The target is a bacterial protein from a family annotated as predicted transcriptional regulators, possibly only one domain of it.
Target sequence: MAIKRVVAWQIAQEMKAQHLSKTALAQKMHTSRAALNRLLDETDTSLTLTTLTSAAKALGKNLRIELA
Starting binder, a nanobody: EVQLVESGGGLVQAGDSLRLSCTASGRTSSIVAMAWFRQAPGKEREFVSVIQLGDGRTDYADSVRGRFSISADSAKNTVYLQMNSLKPEDTAVYYCAVVTRLTDDPDGTFTFIVHWGQGTQVTVSS

A model of the two together, with the target as the first chain:
Amino acid sequence: MAIKRVVAWQIAQEMKAQHLSKTALAQKMHTSRAALNRLLDETDTSLTLTTLTSAAKALGKNLRIELA
Amino acid sequence: EVQLVESGGGLVQAGDSLRLSCTASGRTSSIVAMAWFRQAPGKEREFVSVIQLGDGRTDYADSVRGRFSISADSAKNTVYLQMNSLKPEDTAVYYCAVVTRLTDDPDGTFTFIVHWGQGTQVTVSS
């Protein structure tokens, strides 16, 4: 739960660093802009690792989560 | 490797306040978030609060919102949890957690590693 929110925030920061609009990122993810807005807002209670992985890949990144 | 040390737990009365601290040591340069979880006897560990060190954004579990406050001193690699208006249902072992992101990522991978502390006991009597 908290880890997914941290990852979502990091993805939002990378989107901004690449100067990519929410619409453009949603198109790269093959999803709606509304679904992306929910992912990037802290109010989305249905956040999944699959969605986060898709967002990362659309930004040219791979996602890995490890437990120490 | 990252090591975490929690402190500040104890026995208090309902309505009292406590302040928990957690200090990270070791390879701390890549910490992106710090968090608190808790586990009551016979229950699963649950999220309490998180702070993101990049912009200071915070979040809280609904059960503690308005009573607990998380803050961080990134120069000291320390996170705090101010717990006000404590209730008996807040009784638990409180665990610090930190999330690190790899600082040299030449292949474009978001790698996040979660590190856990050993916990500090908080007991709230009625």
């Amino acid at each position: 739960m908290a880890i997914k929110r941290v990852v979502a925030w990091q993805i939002a920061q990378e989107m901004k660093a690449q100067h990519l609009s929410k619409t453009a990122l949603a198109q790269k993810m093959h999803t709606s802009r509304a679904a992306l807005n929910r992912l990037l807002d802290e109010t989305d209670t249905s956040l999944t690792l699959t969605t986060l992985t898709s967002a990362a890949k659309a930004l040219g990144k791979n996602l890995r989560i490890e437990l120490a | 490797e990252v090591q975490l040390v929690e402190s500040g737990g104890g026995l208090v009365q309902a309505g009292d306040s406590l302040r928990l601290s957690c200090t990270a040591s070791g390879r701390t340069s890549s910490i992106v978030a710090m968090a608190w979880f808790r586990q009551a006897p016979g229950k699963e560990r649950e999220f309490v609060s998180v702070i993101q060190l990049g912009d200071g954004r915070t979040d809280y579990a609904d059960s503690v919102r308005g009573r607990f406050s998380i803050s961080a001193d990134s120069a000291k690699n320390t996170v705090y949890l101010q717990m006000n208006s404590l209730k008996p249902e807040d009784t638990a072992v409180y665990y610090c957690a930190v999330v690190t992101r790899l600082t040299d990522d030449p292949d474009g991978t978001f790698t996040f590693i979660v590190h856990w502390g050993q916990g500090t006991q908080v007991t709230v009597s009625s």
Every structure and every outcome below comes from a structure prediction model, and none has been measured in an assay.

The first variant has glutamate in place of Arg57 and arginine in place of Asp59, both in the binder's CDR2 (numbering runs sequentially along each chain). Arg57 forms a salt bridge with the target's Glu42. Asp59 forms one with the target's Arg5, but also sits near Glu42, a like charge. The variant is predicted to leave binding about unchanged, so the start remains the running best. Glu57 now packs against the target's Trp9, while the Arg59 side chain hydrogen-bonds to the backbone of Leu40 and lies against Glu42. Probably one set of polar contacts simply replaces another.

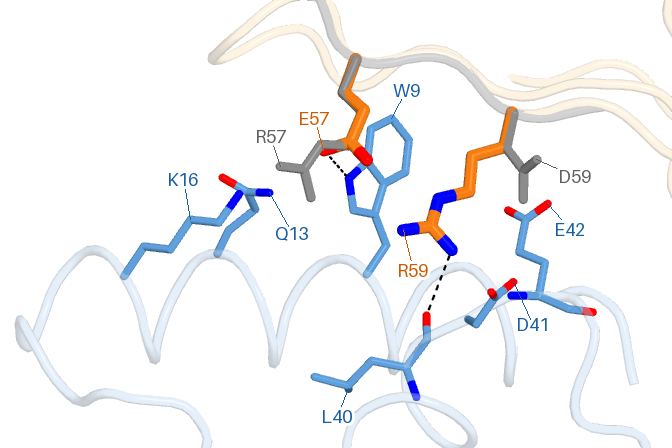
Glutamate in place of Arg57 and arginine in place of Asp59, with old side chains gray, new ones orange and target residues, including Trp9, Leu40 and Glu42, blue. Dashes in these pictures mark polar contacts in a single prediction; a bond that most other predictions lack is treated as absent in the text.

Next come two changes in CDR3: leucine in place of Phe112 and proline in place of Val114. Phe112 packs among the target's Val7, Gln10 and Leu63, and Val114 against Ile3 and Leu67. Both also pair backbone to backbone with the target's edge, Phe112 with Arg64 and Glu66, Val114 with Glu66 and Ala68. This variant is predicted to impair binding greatly and is dropped. The model settles on no reliable placement, so there are no new contacts to read. Proline generally fits poorly into a strand-like run of backbone hydrogen bonds, which may contribute.

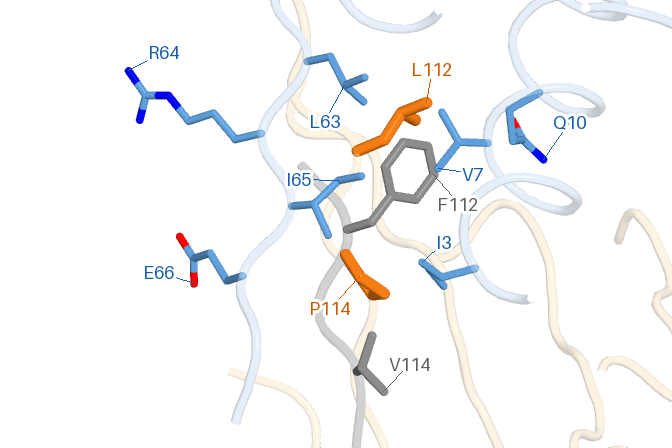
Leucine in place of Phe112 and proline in place of Val114, near the target's Val7, Leu63, Arg64 and Glu66.

The third variant puts tryptophan in place of Val50 in CDR2 and tryptophan in place of Phe112. Val50 has only a marginal contact with the target's Val6; Phe112 has the contacts just described. The prediction is again a large loss, and the running best stands. No trustworthy pose emerges. Tryptophan is bulkier than either residue it replaces, so crowding is a plausible cause, though the pair cannot say at which position.

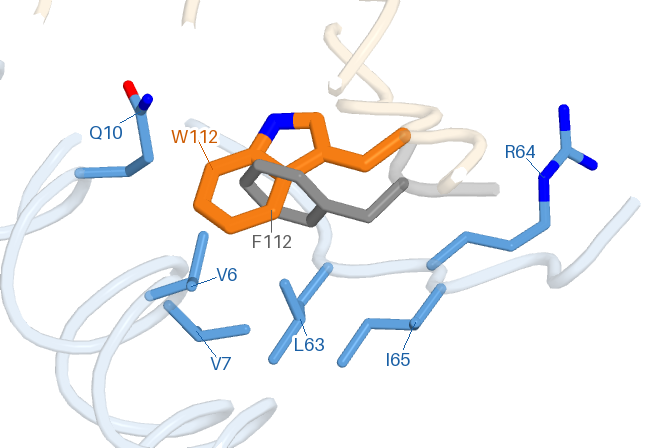
Tryptophan in place of Phe112, near the target's Val7, Gln10 and Leu63.

Now tryptophan takes the place of Phe110, and isoleucine the place of Val114. Phe110 packs on the target's Ile11, Glu14, Ala56, Lys61 and Leu63 and pairs through its backbone with Asn62 and Arg64. The variant is predicted to improve binding and becomes the running best. Trp110 keeps the backbone pairing and the contacts with Ile11, Glu14 and Lys61, and adds Gln10; Ile114 keeps all of Val114's contacts. In CDR2, Val50 now reaches the target's Trp9, while Asp55 loses it. The broader aromatic surface of tryptophan may help, but the two changes are not separated.

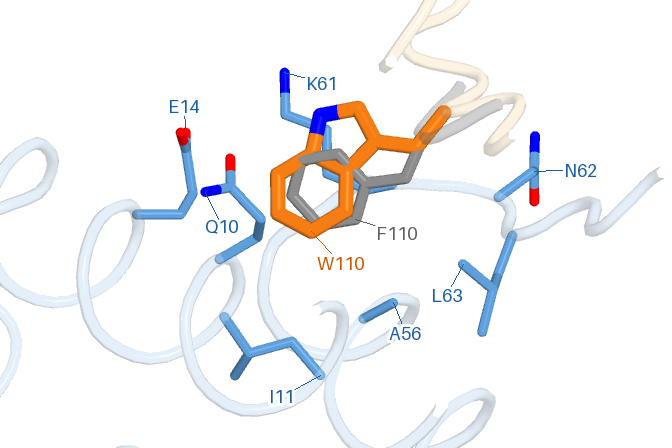
Tryptophan in place of Phe110, near the target's Gln10, Ile11, Glu14 and Lys61.

The next variant has isoleucine in place of Val99, which packs on the target's Ile3, and tyrosine in place of Phe112. It is predicted to impair binding greatly, so neither change is kept. Ile99 touches Ala2 as well as Ile3. Tyr112 keeps its backbone pairing and packs on Ile3, Val6, Val7 and Leu63, but leaves Gln10. Elsewhere, the binder's Val32, Ala33 and Val50 lose their contacts with Gln10, Val6 and Trp9. One possible reason is that tyrosine brings a polar hydroxyl into mostly greasy surroundings.

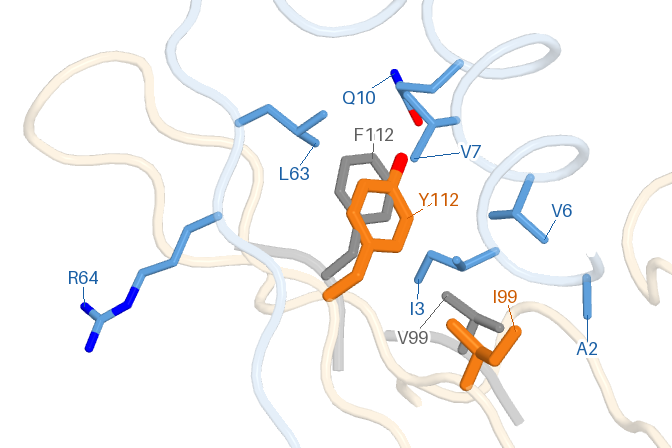
Tyrosine in place of Phe112 and isoleucine in place of Val99, near the target's Ile3, Val6, Val7 and Leu63.

Here glutamine replaces Ala33 in CDR1 and leucine replaces Asp59. Ala33 packs on the target's Val6; Asp59 packs on Arg5 and Trp9 and holds a salt bridge to Arg5. The variant is predicted to impair binding, and the running best stays as it is. Gln33 gains a side-chain hydrogen bond to the backbone of Ala2, yet Leu59 only packs on Arg5. Leucine has no charge to offer Arg5, so the lost salt bridge may outweigh what glutamine gains.

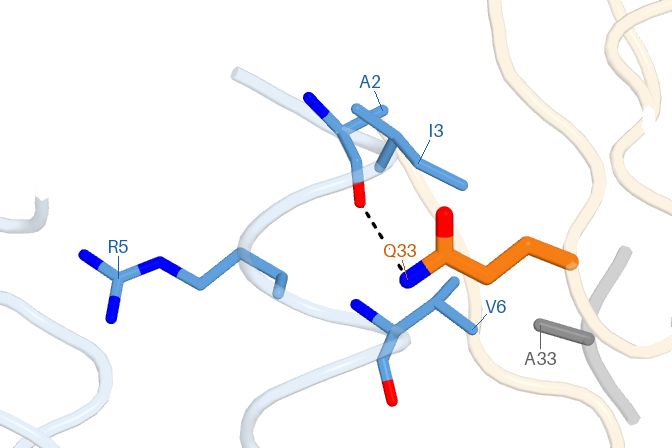
Glutamine in place of Ala33, near the target's Ala2, Arg5 and Val6.

The following variant carries leucine in place of Ala33 and threonine in place of Gly108. Gly108, in CDR3, meets the target only through backbone pairing with Asn62. Binding is predicted to be greatly impaired, and the variant is set aside. Leu33 still packs on Val6, and Thr108 keeps the backbone pairing while its side chain adds a hydrogen bond to the backbone of the target's Gly60. Val32 and Val50 lose their contacts with Gln10 and Trp9, but the contacts do not really explain so large a drop.

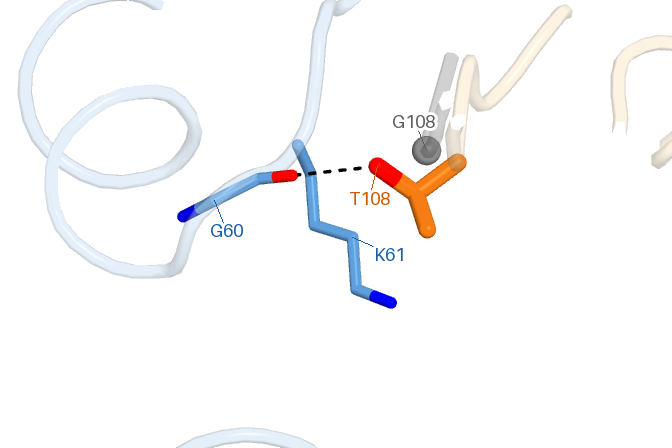
Threonine in place of Gly108, near the target's Gly60 and Lys61.

Four changes arrive together: isoleucine in place of Ala33, histidine in place of Arg57, serine in place of Gly108 and methionine in place of Ile113. In the running best, Arg57 packs on the target's Trp9 and Ile113 on Ala68; Ala33 and Gly108 are as before. The variant is predicted to impair binding greatly, and nothing carries forward. With no dependable pose and so many changes at once, no cause can be assigned.

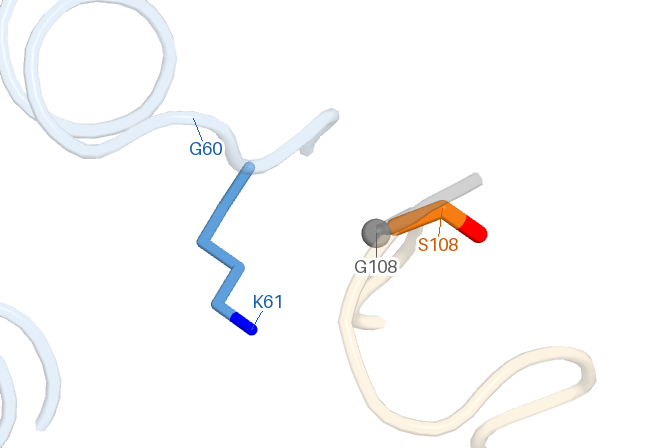
Serine in place of Gly108, near the target's Gly60 and Lys61.

Another variant has lysine in place of Gly108 and glutamine in place of Ile114. Ile114 packs on the target's Ile3 and Leu67 and pairs through its backbone with Glu66 and Ala68. Predicted binding is about the same, so the running best is kept. Lys108 retains the backbone pairing with Asn62. Gln114 retains its own pairing and Leu67 but gives up Ile3, which Phe112 now touches. Surviving backbone bonds, which depend little on side chain, may explain the tolerance.

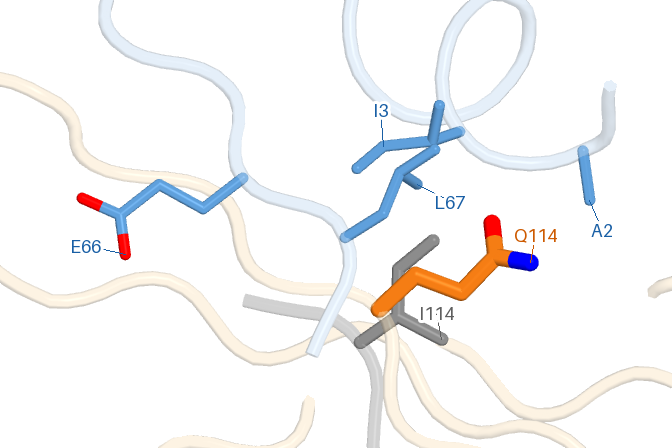
Glutamine in place of Ile114, near the target's Ile3, Glu66 and Leu67.

Next, glutamine replaces Arg57, asparagine replaces Gly108, glutamate replaces Thr111 and leucine replaces Phe112. Thr111 packs on the target's Arg64 and Glu66, and the others have the contacts already given. The prediction is a large impairment, and the running best is unchanged. The pose is too uncertain to interpret. Glutamate at 111 would bring a negative charge towards Glu66, one possible problem among several.

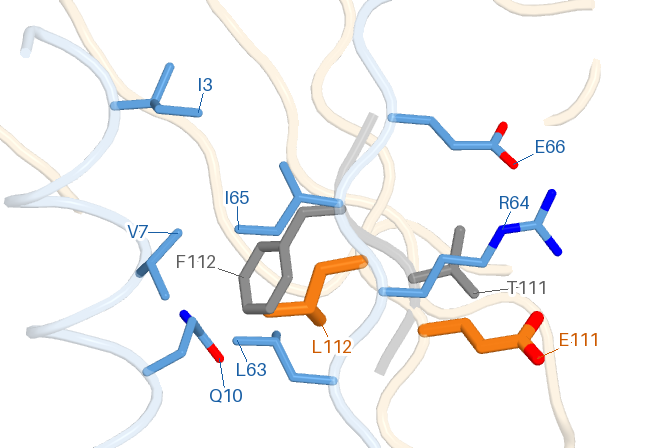
Leucine in place of Phe112 and glutamate in place of Thr111, near the target's Val7, Leu63, Arg64 and Glu66.

This variant combines phenylalanine in place of Val32, isoleucine in place of Val99, glycine in place of Arg101 and tyrosine in place of Phe112. Val32 packs on the target's Gln10, and Arg101 hydrogen-bonds to the same residue. Binding is predicted to be impaired, so the variant is not adopted. Phe32 shifts to Val6 and Trp9, Ile99 packs on Ala2, Ile3 and Val6, and Tyr112 makes a hydrogen bond to Gln10. Gly101 has no side chain with which to replace arginine's contact, which may cost something, but the four effects cannot be untangled.

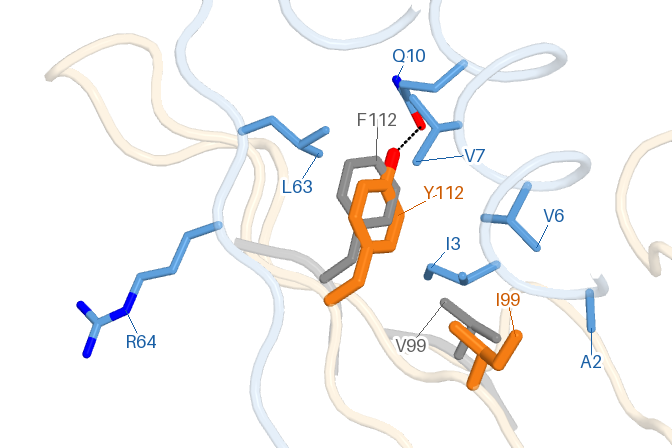
Tyrosine in place of Phe112 and isoleucine in place of Val99, near the target's Ile3, Val6, Val7 and Gln10.

Tryptophan now stands in place of Val50 and serine in place of Thr109. Val50 packs on the target's Trp9, and Thr109 on Asn62. The variant is predicted to impair binding, and the running best holds. Trp50 packs on Val6 instead of Trp9, while Ser109 stays on Asn62. Val32 loses Gln10, and the framework's Phe47 loses Ala2. The larger side chain may disturb its neighbors, since the change at 109 leaves its contact intact.

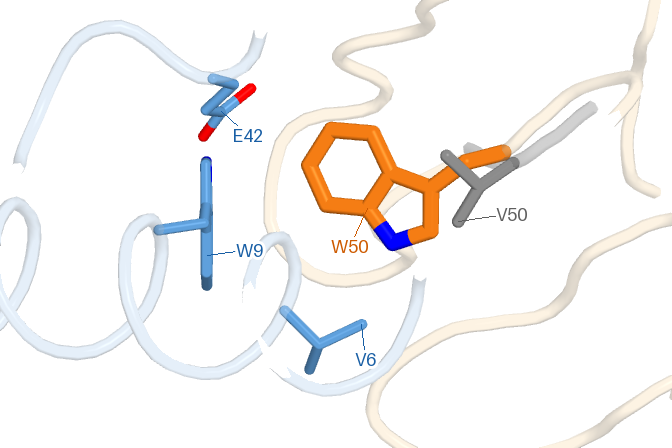
Tryptophan in place of Val50, near the target's Val6 and Trp9.

Four more changes follow: proline in place of Val32, aspartate in place of Gly108, serine in place of Phe112 and tyrosine in place of Ile114. Their starting contacts are those already described. The variant is predicted to impair binding greatly and is discarded. No placement is reliable. Serine is small and polar, so it cannot fill the space Phe112 occupies beside Val7 and Leu63; that is a likely contributor, not an isolated cause.

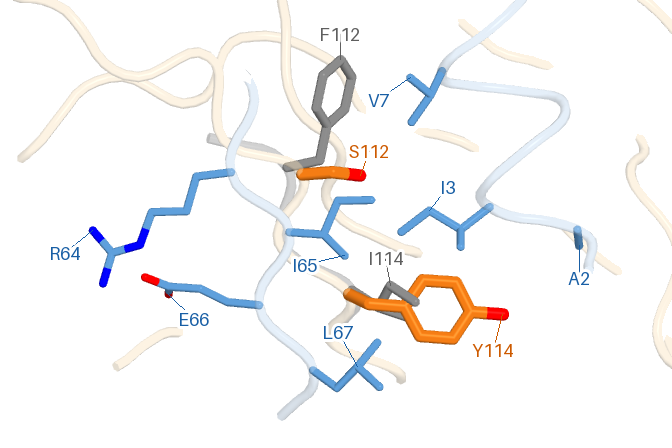
Tyrosine in place of Ile114 and serine in place of Phe112, near the target's Ile3, Val7, Glu66 and Leu67.

The next set is isoleucine in place of Gln52, serine in place of Gly54, leucine in place of Trp110 and phenylalanine in place of Ile114. Gln52, in CDR2, packs on the target's Trp9; Gly54 makes only slight contact with Gln13; Trp110 lies across Gln10, Ile11, Glu14 and Lys61. The prediction is a large loss, and the running best remains. Again there is no firm pose. Leucine lacks tryptophan's broad aromatic face, which may matter, though the other changes could too.

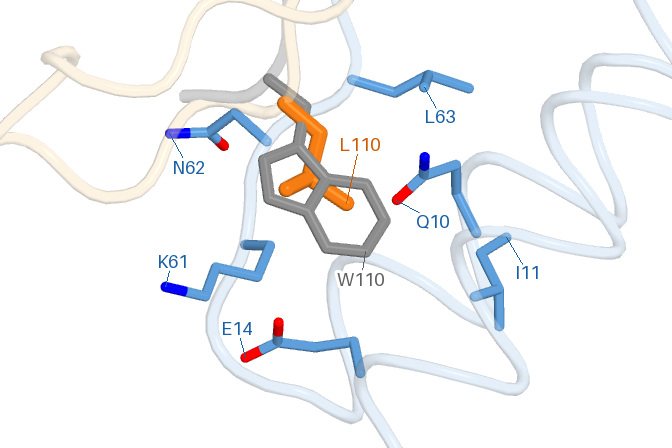
Leucine in place of Trp110, near the target's Gln10, Ile11, Glu14 and Lys61.

A single change comes next: arginine in place of Ile113, which packs on the target's Ala68. The variant is predicted to improve binding and becomes the running best. Arg113 forms a salt bridge with the target's Glu66, and Phe112 gains contact with Ile3. Ile114, by contrast, loses its packing on Ile3 and Leu67 and its backbone bond to Glu66. The gain of opposite charges presumably outweighs those losses, and here the credit belongs to one change.

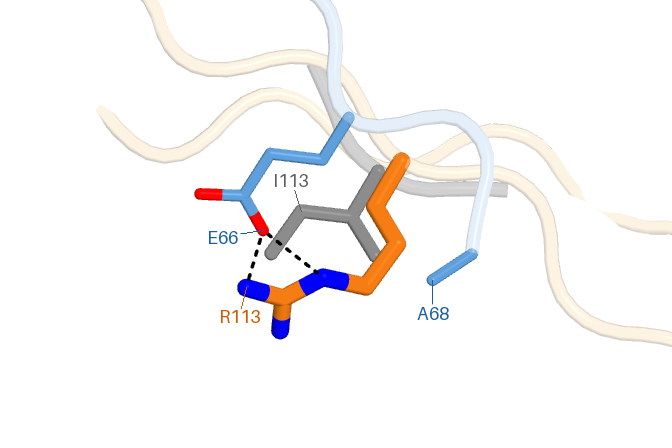
Arginine in place of Ile113, near the target's Glu66 and Ala68.

Now methionine replaces Val50 and glutamate replaces Arg101. Val50 packs on Trp9, and Arg101 hydrogen-bonds to Gln10. This variant is predicted to impair binding greatly, so both changes are dropped. Met50 moves onto Ala2 and Arg5, and Glu101 keeps a hydrogen bond to Gln10. Ala33 loses Val6, Phe47 loses Ala2, and Gln52 loses a hydrogen bond to Gln10. The loss of Trp9 and these neighboring contacts may matter, but the pair leaves the cause open.

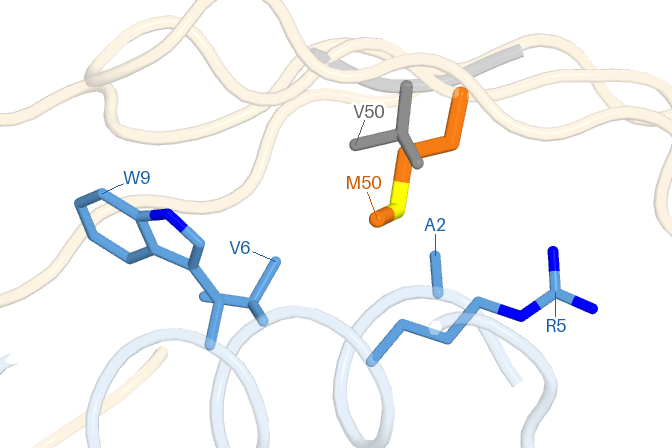
Methionine in place of Val50, near the target's Ala2, Arg5 and Trp9.

The following variant has isoleucine in place of Val99, tyrosine in place of Thr103, histidine in place of Gly108 and arginine in place of Ile114. Val99 packs on Ile3 and Val6, Thr103 has no lasting contact, Gly108 pairs with Asn62, and Ile114 now has only slight contact with Ile3 and Glu66. Binding is predicted to improve, and all four changes enter the running best. Ile99 and His108 preserve the earlier contacts, Tyr103 packs on Lys61, and Arg114 lies loosely near Glu66 and its surroundings. Tyrosine's larger surface may help at 103, but the changes are not isolated.

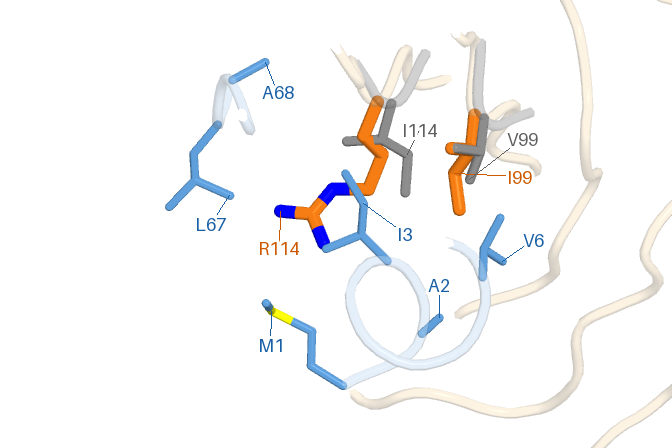
Isoleucine in place of Val99 and arginine in place of Ile114, near the target's Ile3, Val6 and Leu67.

Finally, leucine replaces Gln52 and glutamate replaces Arg101. Gln52 packs on Trp9 and hydrogen-bonds to Gln10, as Arg101 also does. The variant is predicted to impair binding greatly, and the running best is retained. Leu52 packs on Val6 and Trp9, but its side chain cannot hydrogen-bond to Gln10, and Glu101 has only slight contact there. Weaker polar contact with Gln10 is a reasonable explanation for the pair.

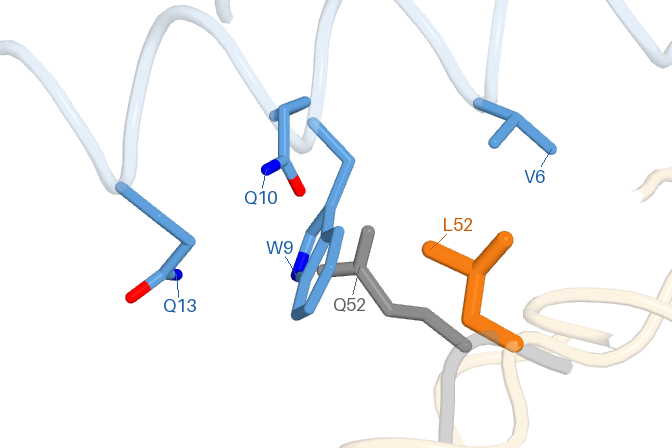
Leucine in place of Gln52, near the target's Val6, Trp9 and Gln10.

The overall best is therefore the variant with Ile99, Tyr103, His108, Trp110, Arg113 and Arg114, predicted to bind far better than the start, with a modelled interface of moderate confidence.
Final binder: EVQLVESGGGLVQAGDSLRLSCTASGRTSSIVAMAWFRQAPGKEREFVSVIQLGDGRTDYADSVRGRFSISADSAKNTVYLQMNSLKPEDTAVYYCAVITRLYDDPDHTWTFRRHWGQGTQVTVSS

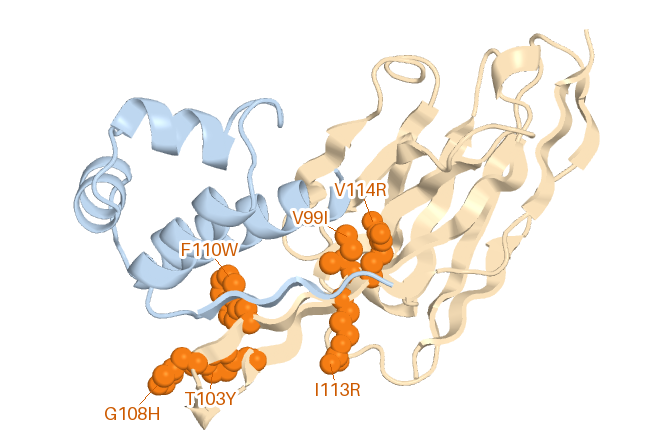
The whole final complex, with the target pale blue, the binder pale orange and the side chains that differ from the start shown as orange spheres.

What the predictions favor is a CDR3 that pairs along the target's strand from Asn62 to Glu66 while its side chains reach the neighboring helices. At 112, phenylalanine is the residue to keep: every variant with leucine, tryptophan, tyrosine or serine there does worse, though always alongside other changes. At 110, a broad aromatic side chain suits Gln10, Ile11, Glu14 and Lys61; tryptophan arrives in an improved pair, and leucine appears only in a failed group.

The clearest single lesson is at 113, where a positive charge meets the target's Glu66. Position 114 is more permissive: isoleucine, glutamine and arginine all occur in variants that hold or improve predicted binding, whereas proline, tyrosine and phenylalanine occur only in poor ones. Position 108 works mainly through its backbone, and lysine and histidine are tolerated there in company. Isoleucine at 99 appears in both poor and improved variants, so its own effect is unsettled, as is that of tyrosine at 103.

Around the target's Trp9 and Gln10, the predictions favor keeping a compact valine at 50, glutamine at 52 and arginine at 101. Small alanine at 33 also looks safest, since each larger replacement sits in a worse variant. The charges at 57 and 59 can be exchanged together without clear cost, but an uncharged leucine at 59 comes with a loss. The things to avoid are extra bulk at 50, loss of the aromatic ring at 112, and proline where the backbone pairs with the target.